Target, the DUF2917 domain-containing protein from Achromobacter: MSFRLADGSTMLLKHALGVRIVCHAGTLWLSEYQRFDDSVLQAGDSITVGSDRDVVLSGLPDAQVALISQ

Starting antibody Fv, numbered sequentially along each chain: VH: EVQLVESGGGLVQPGGSLRLSCAASGYTDSGKIINWVRQAPGKGLEWVGMINRDSGFTRYNQKFKDRFTISVDKSKNTLYLQMNSLRAEDTAVYYCARRYRDDENTLKDYWGQGTLVTVSS VL: DIQMTQSPSSLSASVGDRVTITCRASKTINNRLAWYQQKPGKAPKLLIYSANILASGVPSRFSGSGSGTDFTLTISSLQPEDFATYYCQQYSPGSYTFGQGTKVEIK

Predicted starting complex, target first:
């Protein structure tokens, strides 16, 4: 699934353990529910979700994002 | 395990420049965002900005965006705060601070000891 | 550009008192709110994150509540070592802001 986050918009992912999040363009800020340590992804970066905690994706200000199930 | 040590503070004249260093030790897959925070004598905490030490991505408090630059030298595992056009109100203790997970996956918030910058004639 | 308004700016209380400190955000920050304790000459110490989660090693007399824009730090029974200045801090993506601080003095 691929989509754009614009103007600081956000997306909530539930039950995303094992999902690979890819930033294709822009800057993507990744926050996990009840966590204090965030991740920042830029074009070409990816991260695989390591827990079942809710994840919030934020564009800063914009990001082109893909989600890949594993 | 994770440590942050600030250095480079001192006395500088108004209009001058100063570069602060934040030497990092210890690595985890988490906690790549490192913040600069300052505190003027007798005043509250003020966020200056942040850097992702792997990618070099930065964000700033708009108050400082024109005068302050945060950078990283990955080969030295050291972050910098370049301060230009300094004013008396920039007199403060400057901290670097990091949020990370330790070996037990416990969330930690670590602050260095701070380095004092004094802007005075 | 999120402003954090903390109150009161200072208070005096006796050992054993229940103390509350409030913090209001100018926009919703959901639960991305931390509380810090700072003693003179020391770096701040994290007490609470995610609005209500107690940091490791912090005494259970500290608690946090709230979500959205209105948040409260509570000390259920004030101890002599709780003399300090307390700060709220919002940590929404890409921009952090501290409250102005609350100085707690023990009578």

Nothing was measured in a laboratory; every structure and outcome here is a computational prediction.

The first mutant, VL G94Y, is predicted to be strongly unfavorable for binding. The glycine only grazes target W29 and L60, and the mutant cannot be placed reliably on the target. A bulky ring may not fit here, or CDR-L3 may need glycine's flexibility. The starting design remains the parent sequence, the best so far, against which each mutant is compared.

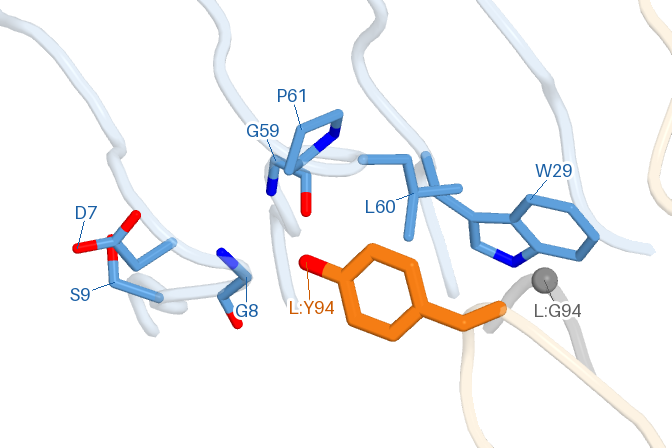
VL G94Y overlaid on the earlier pose near target W29 and L60, with the old residue gray, the new one orange and target residues blue. Dashes in these pictures mark polar contacts in a single prediction; the text counts only contacts that most of the models share.

Introducing VH G31L is expected to raise binding. Where glycine brushes target D37, leucine packs against target D45 and I47 and forms a main-chain hydrogen bond with V40, plausibly anchoring CDR-H1 along a target strand. VH K32 gains a salt bridge and a hydrogen bond to target D37, while VH I33 loses target D38 and V40. The edit is carried forward.

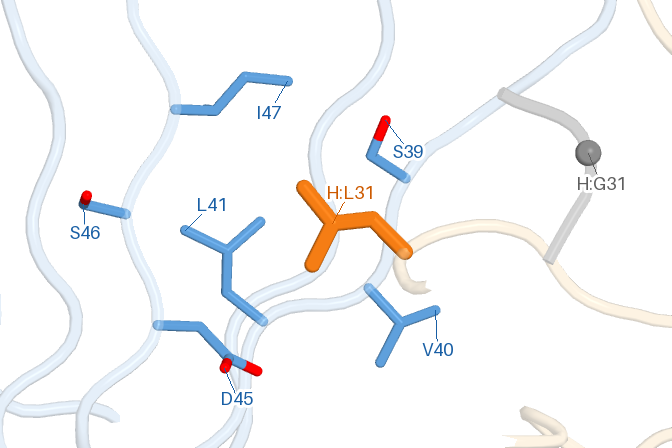
VH G31L near target V40, D45 and I47, with the old binder overlaid on the new pose.

Benchmarked against the parent sequence, VH N52S + VH N105G ranks higher for predicted binding. In CDR-H2, asparagine scarcely reaches target V40, whereas serine rests against it and hydrogen-bonds to its backbone. VH S55 also bonds to that backbone, and VH I33 regains target V40, suggesting a closer fit. Neither residue at VH 105 makes steady contact in this comparison. The contributions cannot be separated, and both edits are kept.

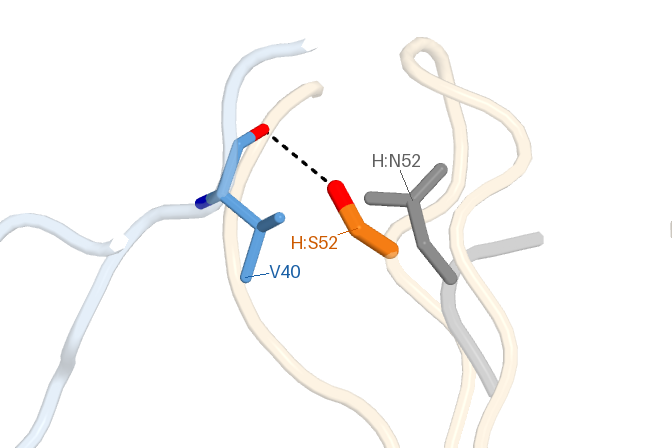
VH N52S beside target V40.

VH R99A is predicted to underperform the parent sequence. Like arginine, alanine at this CDR-H3 position contacts target F36 and D37, but VH R101 loses its salt bridge to target E32, and VH L107 leaves target R35. Despite some new VL contacts, the longer, charged side chain may be needed to organize the loop. Arginine stays.

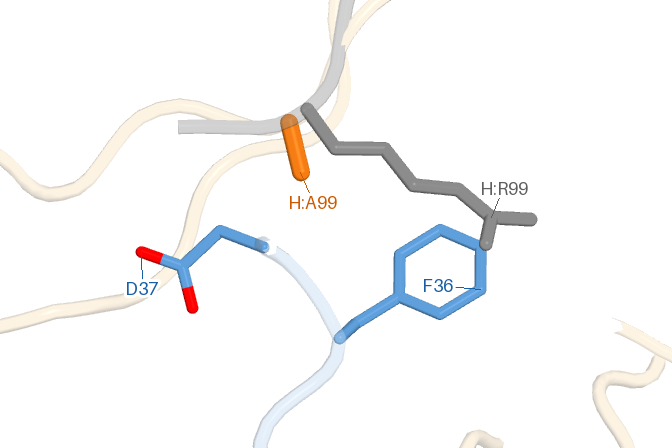
VH R99A beside target F36 and D37.

The modelled interface after VH L107T is about as stable as before. Leucine in CDR-H3 lies against target R35 and F36; the shorter threonine keeps only F36. New packing by VL A34 and P93 may offset this and the lost VH S52 hydrogen bond. The edit is not adopted.

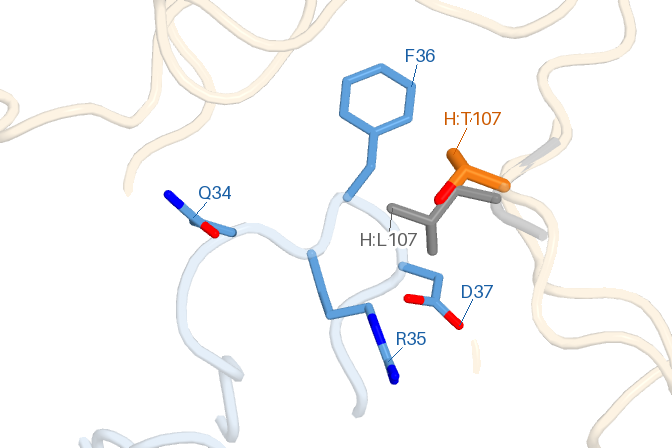
VH L107T beside target R35 and F36.

For VH L107D, the computed effect on binding is favorable. Aspartate preserves leucine's contacts with target R35 and F36, adding a salt bridge to the former and a hydrogen bond to the latter's backbone. This charge pairing, unavailable to threonine, apparently outweighs the nearby negative charge of target D37 and the hydrogen bonds lost by VH K32 and S52. The edit joins the parent sequence.

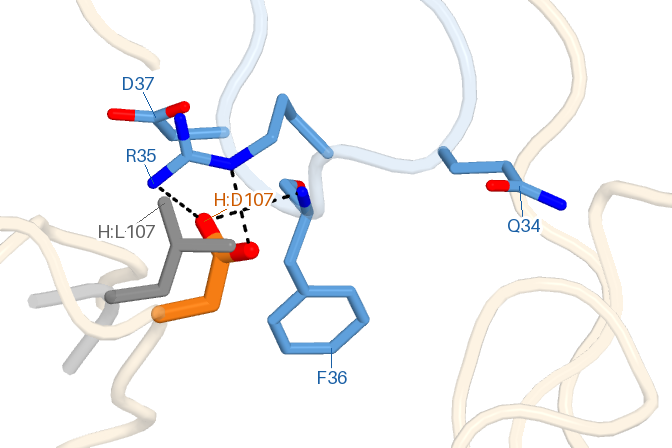
VH L107D beside target R35, F36 and D37.

Introducing VH L31V + VH I33H is expected to lower binding. Valine retains the main-chain bond to target V40 and contact with L41, but trades D45 for S39. Histidine keeps isoleucine's contact with target W29 and loses V40. Poorer nonpolar coverage by CDR-H1 is a possible cause, although neither edit is isolated. Both are dropped.

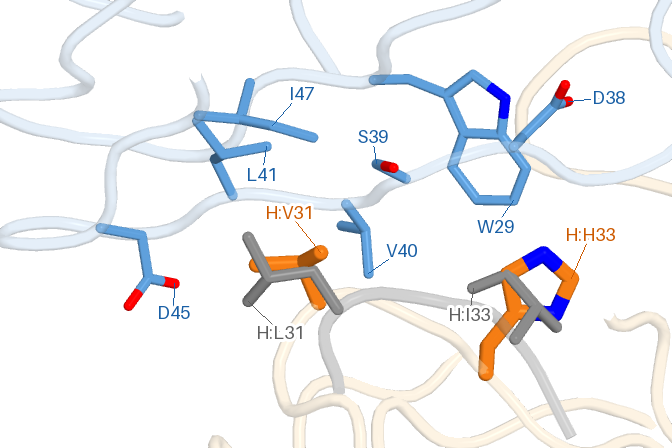
VH L31V + VH I33H near target W29, V40, L41 and D45.

Compared with the parent sequence, VL A34F + VL Y49F ranks lower for predicted binding. Both positions, in CDR-L1 and the framework respectively, touch target F36 before and after, so the contacts do not explain the decline. Crowding by the added ring or loss of the tyrosine hydroxyl could contribute. Neither edit is kept.

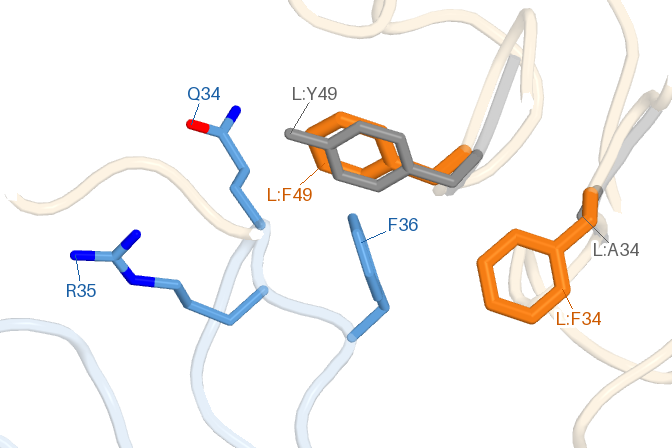
VL A34F + VL Y49F around target F36.

VH K32F + VL R32N is predicted to fall far short of the parent sequence. The lysine forms a salt bridge with target D37 and a hydrogen bond with S39; the arginine pairs with target D38. Phenylalanine merely skims D38, and asparagine has no lasting contact. Removing both positive charges probably leaves this acidic loop poorly matched. The pair is discarded.

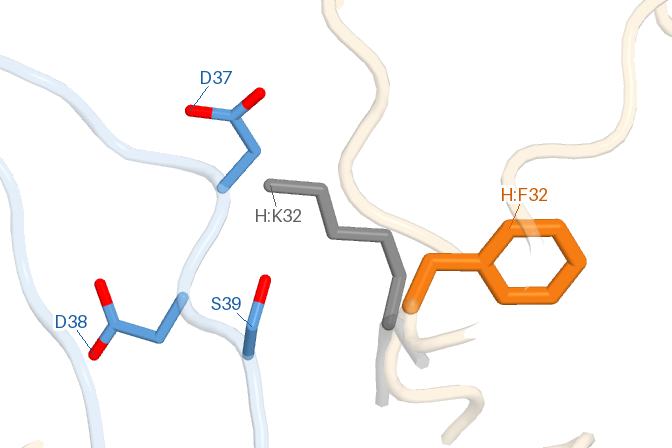
VH K32F near target D37, D38 and S39.

The modelled interface after VH K32S + VH Y100R is much less stable. Serine gives up lysine's bonds to target D37 and S39, while arginine in CDR-H3, like the tyrosine it replaces, hardly reaches D37. The relocated charge seems not to compensate, though either edit could be responsible. The parent sequence stands.

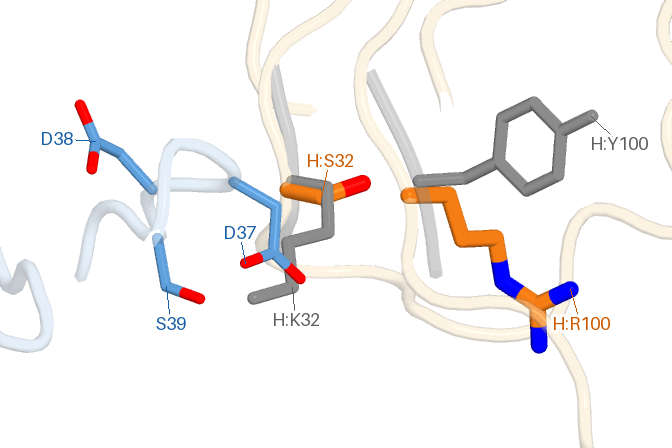
VH K32S + VH Y100R near target D37, D38 and S39.

For VH I33Y + VH R99H, the computed effect on binding is strongly unfavorable. Tyrosine keeps target W29 but exchanges V40 for D38; histidine keeps target F36 but loses D37. The salt bridge from VH D107 to target R35 also disappears, suggesting that the pair unsettles CDR-H3. Neither edit is retained.

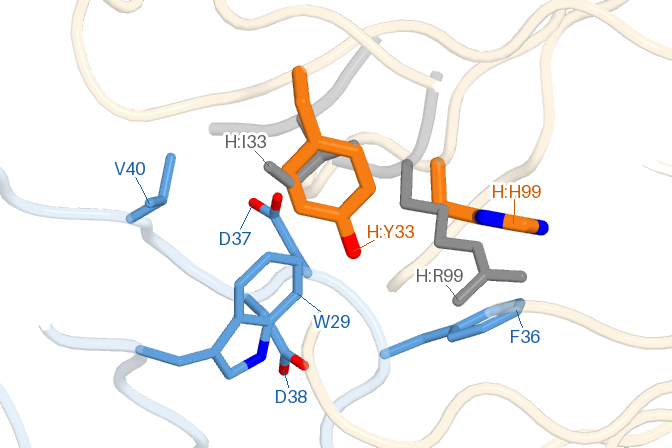
VH I33Y + VH R99H near target W29, F36, D37, D38 and V40.

Introducing VL I53V + VL P93S is expected to lower binding sharply. VL 53 in CDR-L2 still meets target Q34, and VL 93 in CDR-L3 still meets target W29. The losses lie elsewhere: VH L31 leaves target L41, VH R59 loses its hydrogen bond to the target L60 backbone, and VH R101 loses its salt bridge to target D37. Both edits are set aside.

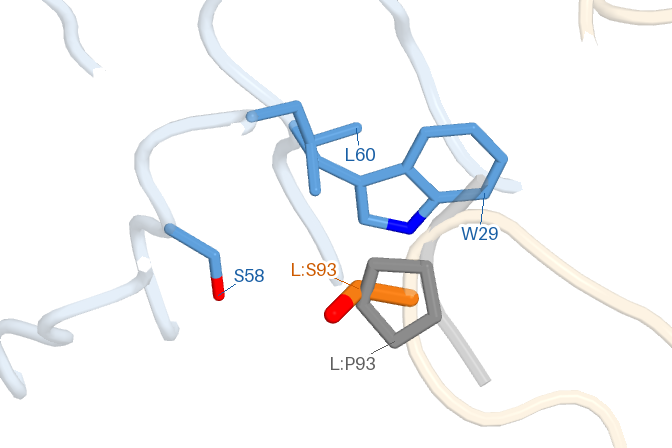
VL P93S, from the double mutant, near target W29, S58 and L60.

Against the parent sequence, VL P93S alone ranks far lower for predicted binding, so this edit suffices for a large decline. Serine preserves contact with target W29, yet the same VH R59 and R101 bonds vanish. Proline's rigidity may hold CDR-L3 in a shape that supports the wider interface. Proline stays.

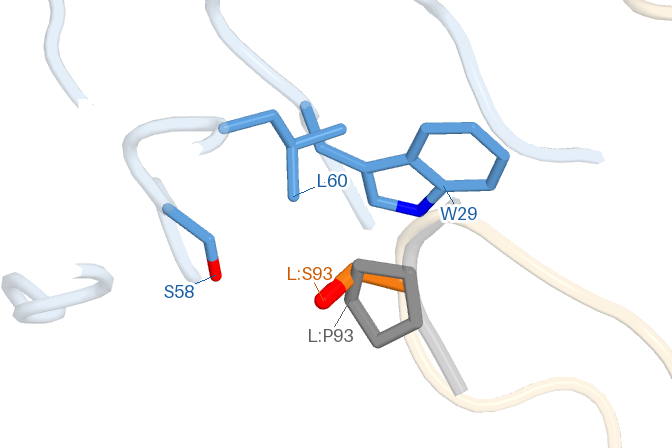
VL P93S near target W29, S58 and L60.

VL Y91L is predicted to underperform the parent sequence by a wide margin. Either side chain at this CDR-L3 position touches target F36, but with leucine the VH R59 and R101 bonds are again lost, despite new hydrogen bonds elsewhere. A flat aromatic ring may seat target F36 better than a branched chain does. The edit is dropped.

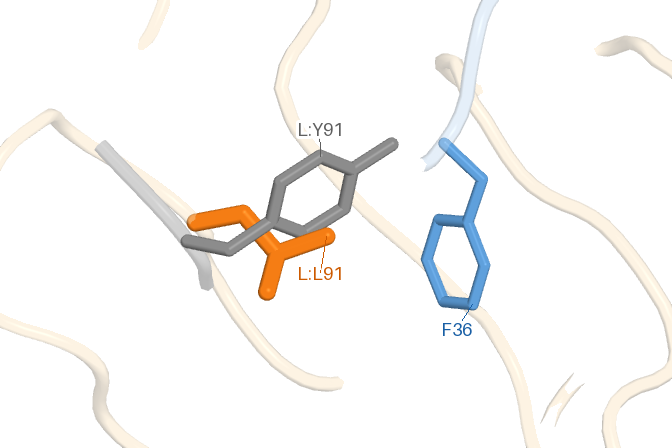
VL Y91L beside target F36.

The modelled interface after VH R99F is less stable. Phenylalanine keeps arginine's contact with target F36 but not D37, and the VH R59 and R101 bonds break once more. Since alanine also falls short, arginine's combination of reach and charge probably matters. The parent sequence is unchanged.

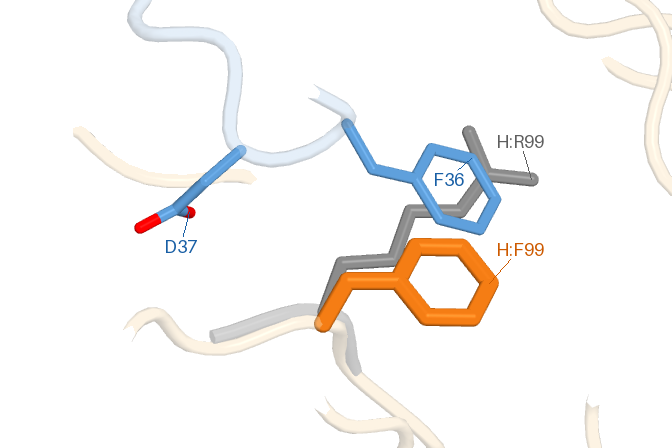
VH R99F beside target F36 and D37.

The best design overall carries VH G31L + VH N52S + VH N105G + VH L107D. It is predicted to bind far better than the starting Fv, with a confidently modelled interface.

Final sequence: VH: EVQLVESGGGLVQPGGSLRLSCAASGYTDSLKIINWVRQAPGKGLEWVGMISRDSGFTRYNQKFKDRFTISVDKSKNTLYLQMNSLRAEDTAVYYCARRYRDDEGTDKDYWGQGTLVTVSS VL: DIQMTQSPSSLSASVGDRVTITCRASKTINNRLAWYQQKPGKAPKLLIYSANILASGVPSRFSGSGSGTDFTLTISSLQPEDFATYYCQQYSPGSYTFGQGTKVEIK

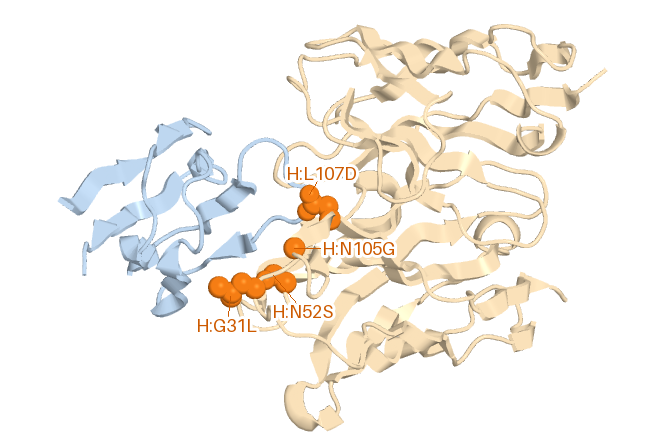
The final complex, with the target pale blue, the binder pale orange and side chains that differ from the start as orange spheres.

The predictions favor a binder that surrounds target F36 and complements the charges beside it. VL A34, L46, Y49 and Y91 line this site with VH R99, D107 and D109; tyrosine is preferred over leucine at VL 91, and arginine over alanine or phenylalanine at VH 99. An acidic side chain at VH 107 pairs with target R35, while basic VH K32, VH R101 and VL R32 meet the target acids E32, D37 and D38.

Along the target strands, the models favor leucine at VH 31 and nonpolar coverage of target W29 and V40 by VH I33, M50 and F57. Small residues at VH 52 and 105 are favored as a pair, and CDR-L3 fares best with VL P93 and G94 intact. The predictions argue against replacing that proline with serine or that glycine with a bulky ring and, on the evidence of paired edits only, against removing the positive charges facing the acidic loop or adding rings at VH 33 and VL 34.